# Minibinder substitutions against the ribonuclease VapC

The target is the bacterial ribonuclease VapC: MAVLVDTSAWIDYFRTGNKSAELDDLIDENVIVTNDFILAELIPFLKLKRQAKVVKLLSEINRLPLQIDWDDIMDTQFKYLKSGSNGIGIPDLIIAQNAKENHCTIFSLDKHFQMLGQVIKVKLYRAKD

Starting minibinder: PSEALLEVVEEYIAEEPFDEELRRALRELIRRDPNALALFLLYGERHGDGEFVERFRRKYGRR

Backbone model:
């Protein structure tokens, strides 16, 4: 099963790697994918930090097709709010929809995805002890 | 294989003392599975060239 690795995980991987060490295993398994939204969030910051080679390499990872179903985004946010939670950011909803539509697991350091996974039945990567 | 990925591979080969077996494995992987190679080169950027060579040889260089 492919694993969609979000911006938070990649930032940690190239900083300290303390929370994203499992990416080394996912690299070995060759299951990592990306999309244009994640790259749009990540690449400008990497260019600012002069990480040109990393930008080139991230741009070569397989990309999931990204087509946003805005009615589904709105329905999902409504369900999330109705469950008593505060709203969730639209970027996270887009990433979750993309992963669900492509049958991917999400690897993210953002704990908001834990709550979202319960609402829309998207699979989250769980580190193995 | 993409021109950007080939450029990164050639930079690695020029900068590291690879033997012919590893050079051939790198060039074969770019054709066979460019996604795997892109990811493995990201591993090299995170951990450094020495770690890349040891890990790559272990996975793709055994013959």
């Amino acid at each position: 099963m492919a694993v969609l690795v979000d911006t938070s995980a990649w930032i940690d991987y190239f900083r300290t790697g303390n929370k994203s060490a499992e990416l080394d295993d996912l690299i070995d398994e060759n299951v990592i994918v990306t999309n244009d939204f994640i790259l749009a969030e990540l690449i400008p910051f990497l260019k600012l930090k002069r990480q040109a080679k990393v930008v080139k390499l991230l741009s070569e990872i397989n990309r999931l097709p990204l087509q946003i179903d805005w009615d589904d985004i709105m329905d999902t946010q409504f369900k999330y709010l109705k469950s008593g939670s505060n709203g969730i950011g639209i970027p996270d909803l887009i990433i979750a929809q993309n992963a669900k539509e492509n049958h991917c697991t999400i690897f993210s350091l953002d704990k908001h995805f834990q709550m979202l996974g319960q609402v829309i039945k998207v699979k989250l990567y769980r580190a193995k002890d | 294989p993409s021109e950007a990925l080939l450029e990164v591979v050639e930079e690695y080969i020029a900068e590291e003392p690879f033997d012919e077996e590893l050079r051939r494995a790198l060039r074969e992987l770019i054709r066979r599975d460019p996604n795997a190679l892109a990811l493995f080169l990201l591993y090299g950027e995170r951990h450094g060239d020495g770690e890349f060579v040891e890990r790559f040889r272990r996975k793709y260089g055994r013959r």

All structures and binding effects described here were computed, and none has been tested experimentally.

## Round 1: Asp33Tyr/Phe40Tyr/Leu41Met/Lys59Asn

These binder substitutions were predicted to weaken binding. Tyr33 lost the aspartate's hydrogen bond to target Asn30, and binder Glu11 lost its salt bridge to target Lys53. Tyr40 gained packing on target Ile27 and a hydrogen bond to Asp28, but apparently could not compensate. Met41 still met target Leu57, while Asn59 bonded to Asp28. The starting design remained the parent.

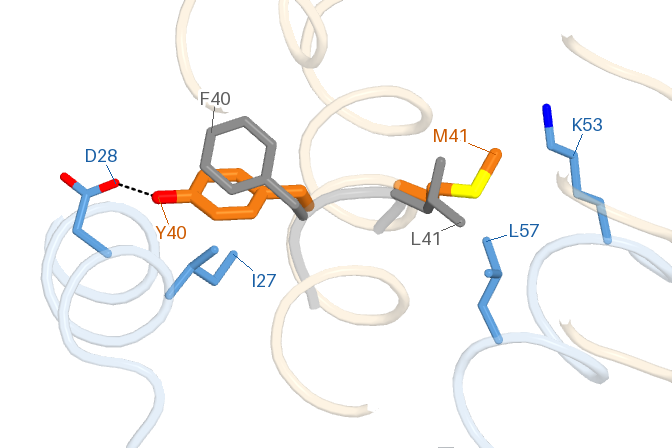
Phe40Tyr and Leu41Met near target Ile27, Asp28, Lys53 and Leu57, with old side chains gray, new ones orange and target residues blue. Each close-up shows one of several predicted models, with close polar atoms joined by dashes; the discussion ignores those that don't recur across predictions.

## Round 2: Leu5Ile/Glu45Gln/His47Val/Lys59Leu

Computed binding went down. Gln45 kept its packing on target Lys53 and Val54 but lacked the charge for a salt bridge. Val47 could not replace histidine's hydrogen bond to target Asp24, and Leu59 merely rested against Asp28. Ile5 preserved the contact with target Glu60. Binder Arg46 gained a salt bridge to Asp24 while releasing target Phe14 and the Thr16 backbone. The net loss of polar contacts may explain the decline.

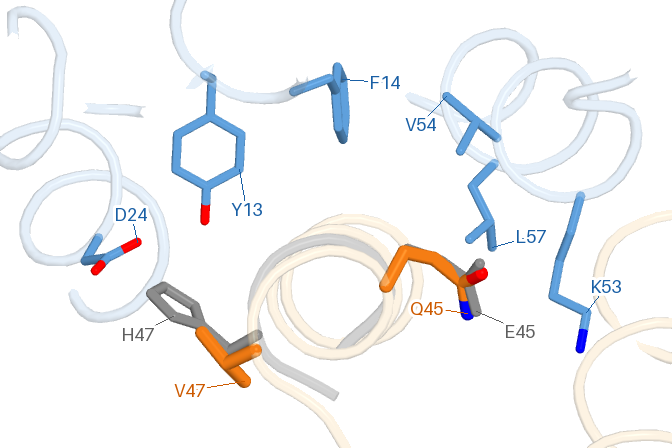
Glu45Gln and His47Val with target Tyr13, Phe14, Asp24, Lys53 and Val54.

## Round 3: Glu7Lys/Leu42Phe/Glu45Tyr/Arg55Gln

The result was a large predicted loss, with no reliable model of the complex. In the parent, Leu42 on the binder's third helix sat among target Trp10, Phe14, Val54, Leu57, Leu58 and Ile61. Phenylalanine may be too bulky for this hydrophobic pocket. The other substitutions removed charges that had paired with target Lys56, Lys53 and Asp28, so the cause was not isolated.

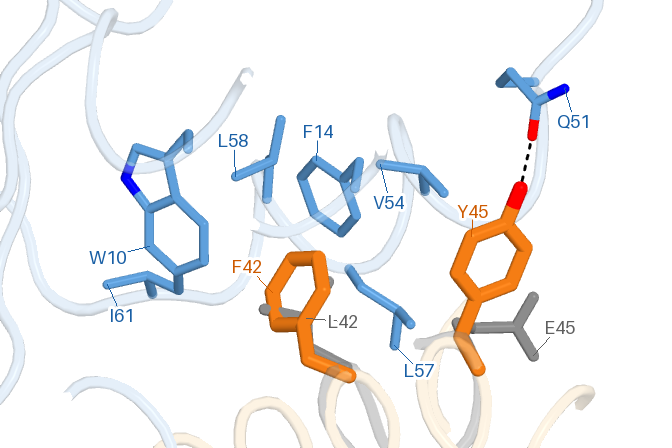
Leu42Phe and Glu45Tyr with target Trp10, Phe14, Val54, Leu57 and Leu58.

## Round 4: Tyr12Phe/Glu15Arg/Leu41Phe/Leu42Asn

This variant was far inferior by the score and could not be placed with confidence. Binder residues 12 and 15 had only grazed target Lys53, while Leu41 had lain against Leu57. Asn42 was the likelier culprit, since burying an amide among hydrophobic side chains sacrifices its hydrogen bonds to water.

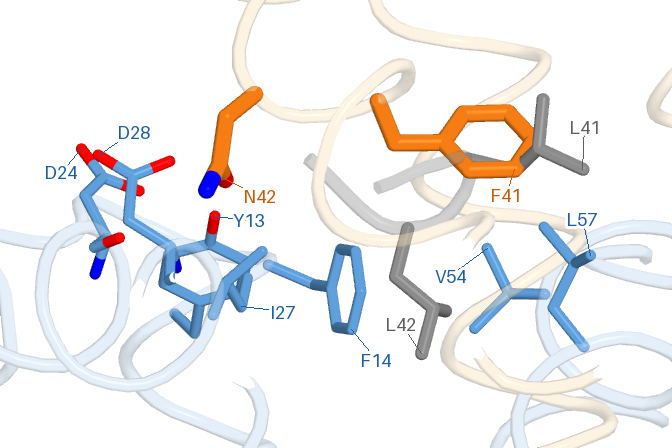
Leu42Asn and Leu41Phe laid onto the parent's pose, with target Phe14, Ile27, Val54 and Leu57.

## Round 5: Leu39Met/Leu42Tyr/Arg46Val/Arg55Asn

Predicted binding fell sharply, and the binder's position was uncertain. Tyr42 brought both bulk and a hydroxyl to the pocket residue. Valine could not reproduce Arg46's hydrogen bonds to the backbone of target Tyr13 and Thr16. The variant also altered Leu39, which had covered target Ile27, Ile32 and Ile61, and removed the charge facing Asp28.

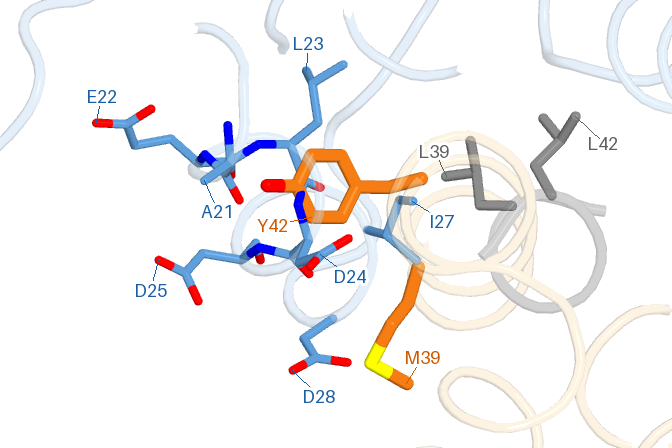
Leu42Tyr and Leu39Met laid onto the parent's pose, with target Leu23, Asp24, Ile27 and Asp28.

## Round 6: Glu7Ser/Asp33Asn/Ala38Ser/Glu45Ile

Computed binding was essentially unchanged, and the parent stayed. Ser7 and Ile45 gave up salt bridges to target Lys56 and Lys53, although binder Glu15 formed a new one to Lys53. Ile45 still packed on Lys53 and Val54, suggesting that a nonpolar side chain could serve there. Asn33 kept the hydrogen bond to target Asn30, while Ser38 only brushed Leu57 and Glu60.

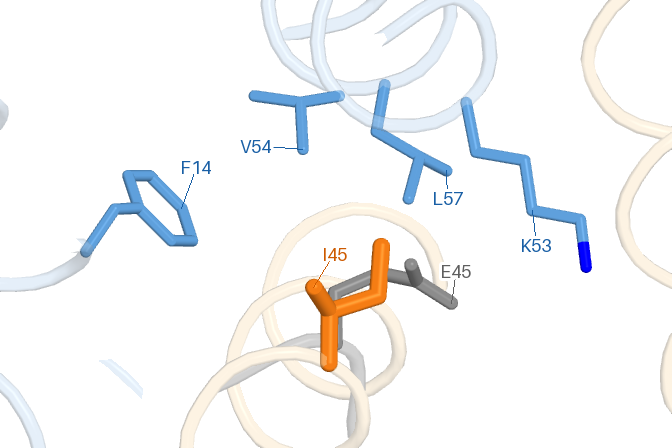
Glu45Ile with target Phe14, Lys53, Val54 and Leu57.

## Round 7: Tyr43Ser/Glu45Gln/Arg46Gly/Arg55His

These substitutions were expected to reduce affinity greatly and gave no dependable pose. Serine removed the ring that had covered target Asp24 and Ile27. Glycine erased the side chain reaching target Tyr13, Phe14 and Thr16, and may have destabilized the binder's third helix. Gln45 and His55 were also poor replacements for the charges facing target Lys53 and Asp28.

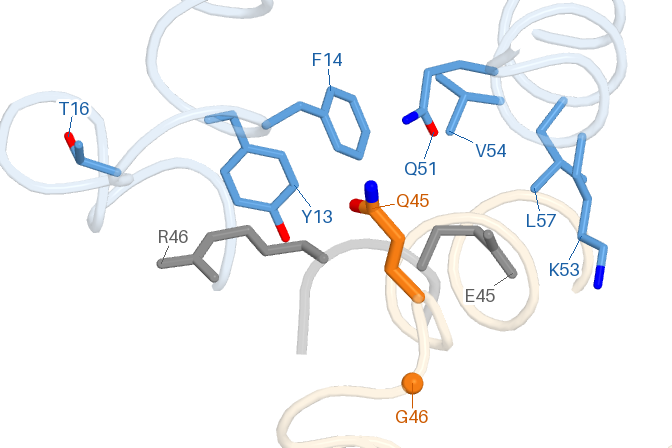
Arg46Gly and Glu45Gln laid onto the parent's pose, with target Tyr13, Phe14, Thr16 and Lys53.

## Round 8: Asp33Phe/Ala36Asp/His47Lys/Lys59Tyr

Computed binding dropped steeply, leaving no trustworthy complex. All the replaced residues had made hydrogen bonds: Asp33 and the Ala36 backbone to target Asn30, His47 to Asp24, and Lys59 to the Asp28 backbone. Phenylalanine could not preserve its bond, and aspartate may have crowded the close approach of binder position 36 to Asn30.

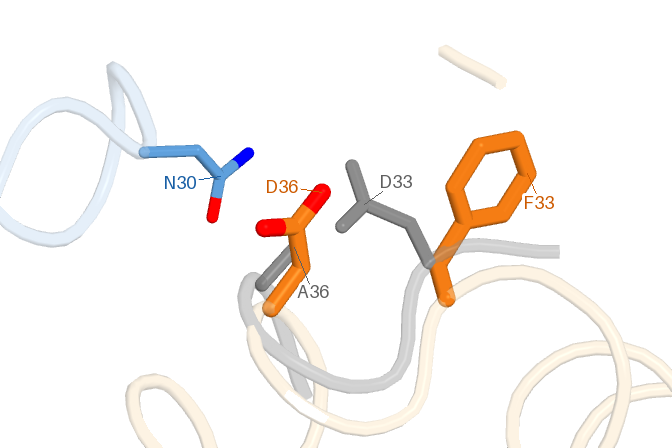
Ala36Asp and Asp33Phe with target Asn30.

## Round 9: Glu11Gln/Ala38Ser/Phe40Leu/Arg55Met

The variant scored about level with the parent and was not adopted. Gln11 and Met55 lost salt bridges to target Lys53 and Asp28, but binder Arg58 took over the pairing with Asp28. Ser38 and Leu40 made only marginal contacts. Individual salt bridges thus appeared replaceable, at least when a neighbor could step in.

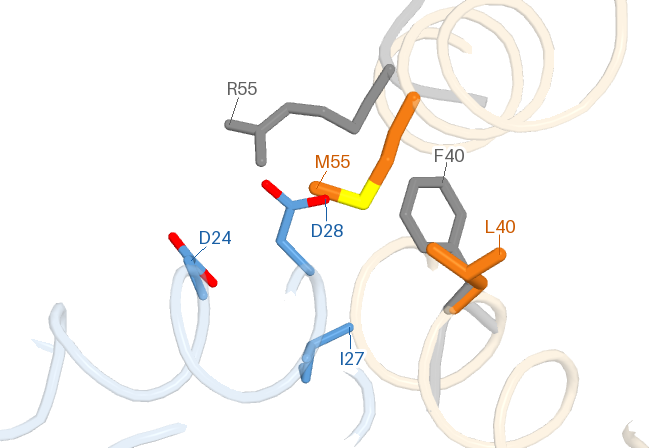
Arg55Met and Phe40Leu with target Asp24, Ile27 and Asp28.

## Round 10: Glu7Tyr/Asn35Ser/Ala36Asp/Leu42Ala

A large predicted loss followed, without a credible pose. Ala42 would leave the target's hydrophobic pocket mostly empty, and Ser35 might not span target Asn30 and the Asn62 backbone as asparagine had. Asp36 could again have crowded Asn30, while Tyr7 removed the charge opposite target Lys56.

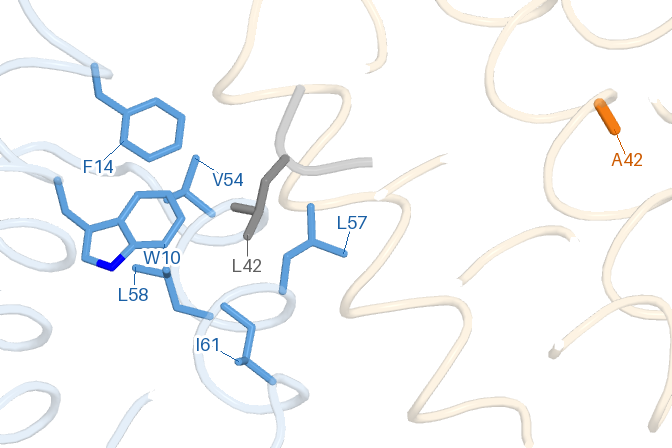
Leu42Ala laid onto the parent's pose, with target Trp10, Phe14, Val54, Leu57, Leu58 and Ile61.

## Round 11: Leu26Ile/Leu39Gln/Tyr43Phe/Glu45Leu

This combination was expected to enhance affinity and became the parent. Gln39 retained packing on target Ile27, Ile32 and Ile61 and added a hydrogen bond to Asn30, plausibly suiting a boundary between nonpolar and polar surface. Leu45 gave up the salt bridge but packed on target Lys53 and Leu57. Phe43 kept tyrosine's contacts, and binder Ile26 lay outside the interface. Some neighboring packing loosened, including binder Arg46 against target Phe14. No substitution could be credited alone.

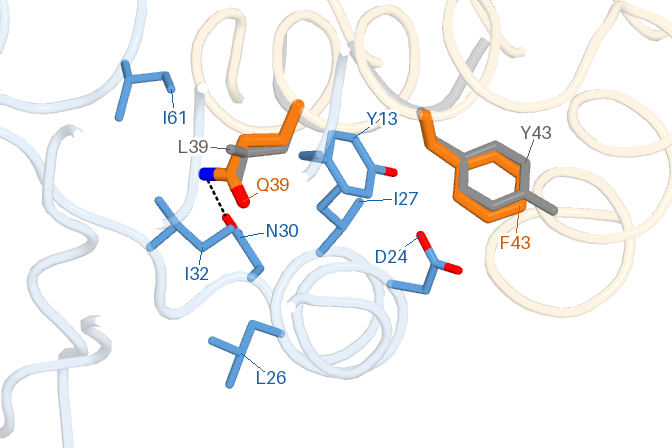
Leu39Gln and Tyr43Phe with target Asp24, Ile27, Asn30, Ile32 and Ile61.

## Round 12: Ala38His/Gln39Tyr/Leu41Met/Arg46Asn

Against the new parent, predicted binding weakened severely and no convincing pose emerged. His38 and Tyr39 placed rings where smaller residues had fitted against target Leu57 and Glu60, and Ile27, Ile32 and Ile61, respectively. Asn46 was probably too short to reach the target backbone at Tyr13 and Thr16. Met41 was a milder change beside Leu57.

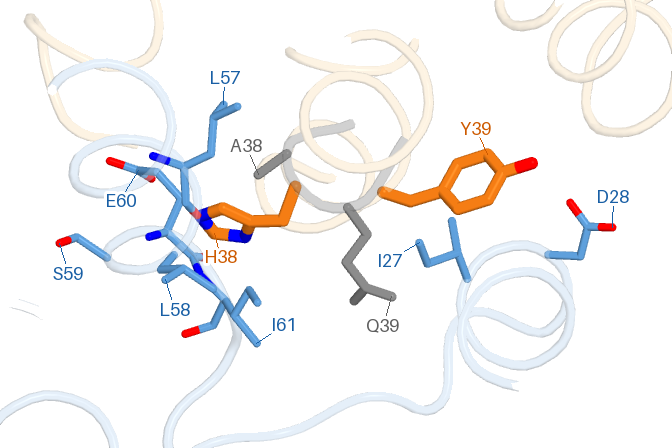
Gln39Tyr and Ala38His laid onto the parent's pose, with target Ile27, Leu57, Glu60 and Ile61.

## Round 13: Ala4Gln/Leu5Thr/Glu7Trp/Arg46Ile

The variant was far inferior by the score. On the binder's first helix, Gln4 and Thr5 added hydrogen bonds to target Lys56 and Glu60, while Trp7 lost the Lys56 salt bridge. Ile46 packed on target Tyr13 and Phe14 but made none of arginine's backbone hydrogen bonds. Because round 6 had tolerated losing Glu7, Arg46Ile was the stronger suspect.

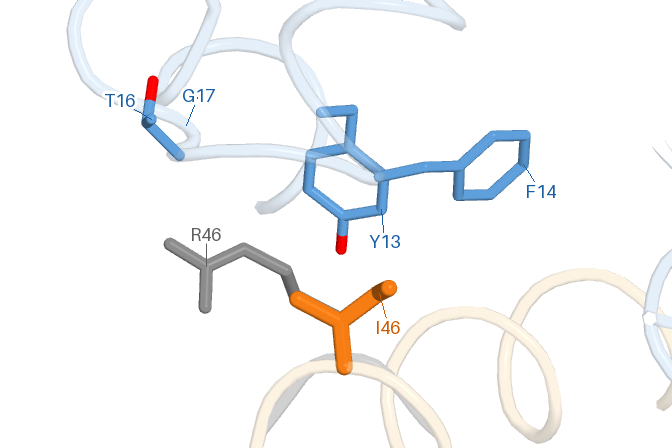
Arg46Ile with target Tyr13, Phe14, Thr16 and Gly17.

## Round 14: Ala25Met/Ile30Gly/Asp49Pro/Arg55Lys

Computed binding went up, and all these substitutions were carried into the next parent. Lys55, on the binder's fourth helix, kept arginine's salt bridge to target Asp28 and hydrogen bond to the Asp24 backbone, and added packing on Ile27. Binder residues 25, 30 and 49 had no persistent target contact before or after. They may have influenced the fold, which the contacts could not reveal.

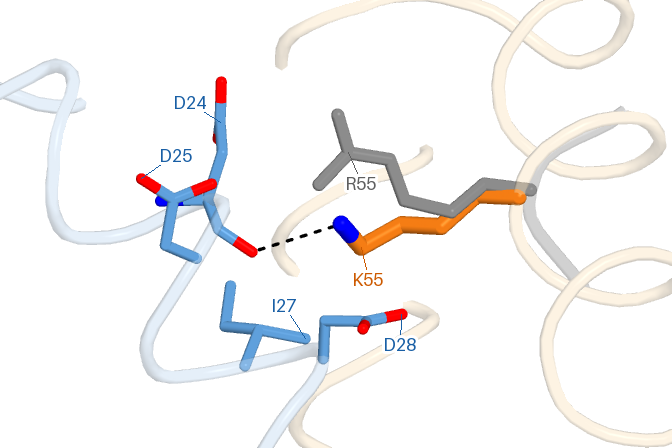
Arg55Lys with target Asp24, Asp25, Ile27 and Asp28.

## Round 15: Ser2Asn/Glu11Tyr/Ala36Asn/Leu41Phe

These changes were predicted to weaken binding greatly. Asn2 lost the hydrogen bond to target Glu60, Tyr11 traded the Lys53 salt bridge for packing, and binder Lys55 left target Ile27. Asn36 gained a hydrogen bond to target Asn30, and Phe41 stayed on Leu57. These modest shifts did not readily explain so large a decline.

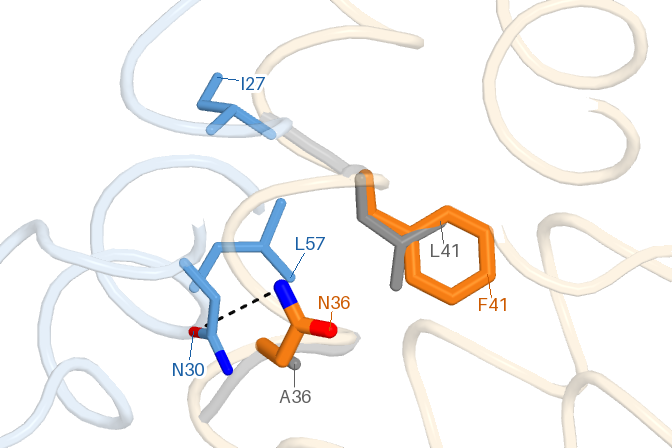
Ala36Asn and Leu41Phe with target Ile27, Asn30 and Leu57.

## Round 16: Leu5Ile/Glu7Asn/Ala36Lys/Phe40Val

The predicted loss was large. Lys36 packed on target Asn30, but binder Asp33 and Asn35 lost their hydrogen bonds to it, suggesting that the longer side chain disturbed this network. Asn7 lost the salt bridge to target Lys56, Val40 withdrew from Ile27, and Ile5 stayed on Glu60.

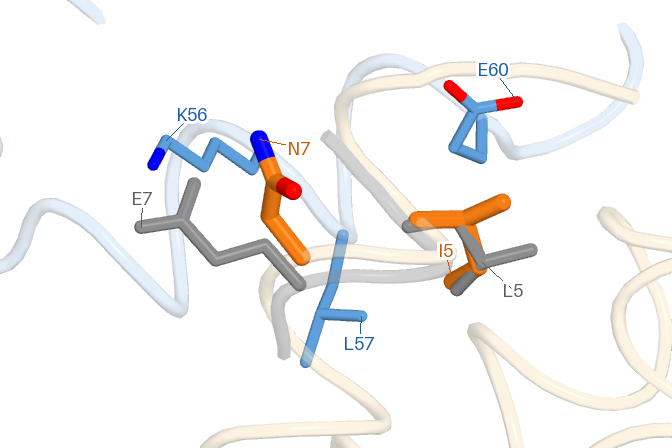
Leu5Ile and Glu7Asn with target Lys56, Leu57 and Glu60.

## The final design

The round 14 design was the best overall, far superior to the start by the score, with a confidently modeled interface. It carried Ala25Met/Leu26Ile/Ile30Gly/Leu39Gln/Tyr43Phe/Glu45Leu/Asp49Pro/Arg55Lys.

Final sequence: PSEALLEVVEEYIAEEPFDEELRRMIRELGRRDPNALAQFLLFGLRHGPGEFVEKFRRKYGRR

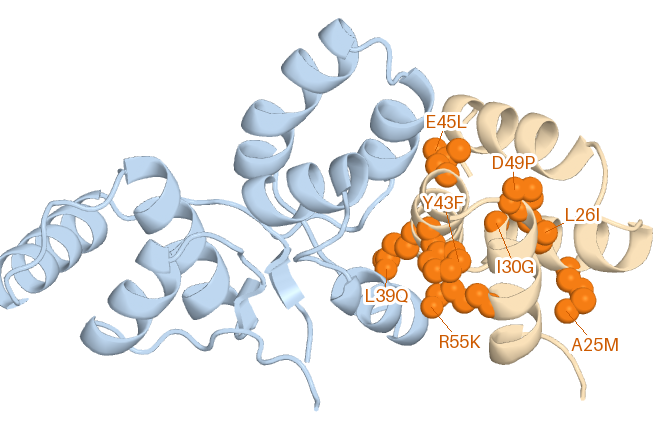
The final complex, with the target pale blue, the binder pale orange and side chains differing from the start as orange spheres.

## What the predictions favor against VapC

The predictions favored an interface centered on the binder's third helix, with Leu42 in the pocket formed by target Trp10, Phe14, Val54, Leu57 and Leu58, and Arg46 bonding to the Tyr13 and Thr16 backbone. Every variant replacing either fared much worse, though always alongside other substitutions.

Around these, the preferred design placed aliphatic Leu41 and Leu45 against target Leu57, and Gln39 where the target's isoleucines meet Asn30. Polar Asp33 and Asn35 also held Asn30. Phe43 and His47 met target Asp24, and Lys55 paired with Asp28. The first helix offered acidic residues to target Lys53 and Lys56, although individual salt bridges seemed negotiable.

The predictions argued against aromatic, polar or tiny residues at binder position 42, shortening Arg46, and enlarging Ala36. New peripheral hydrogen bonds did not rescue variants that had changed Ala36 or Arg46.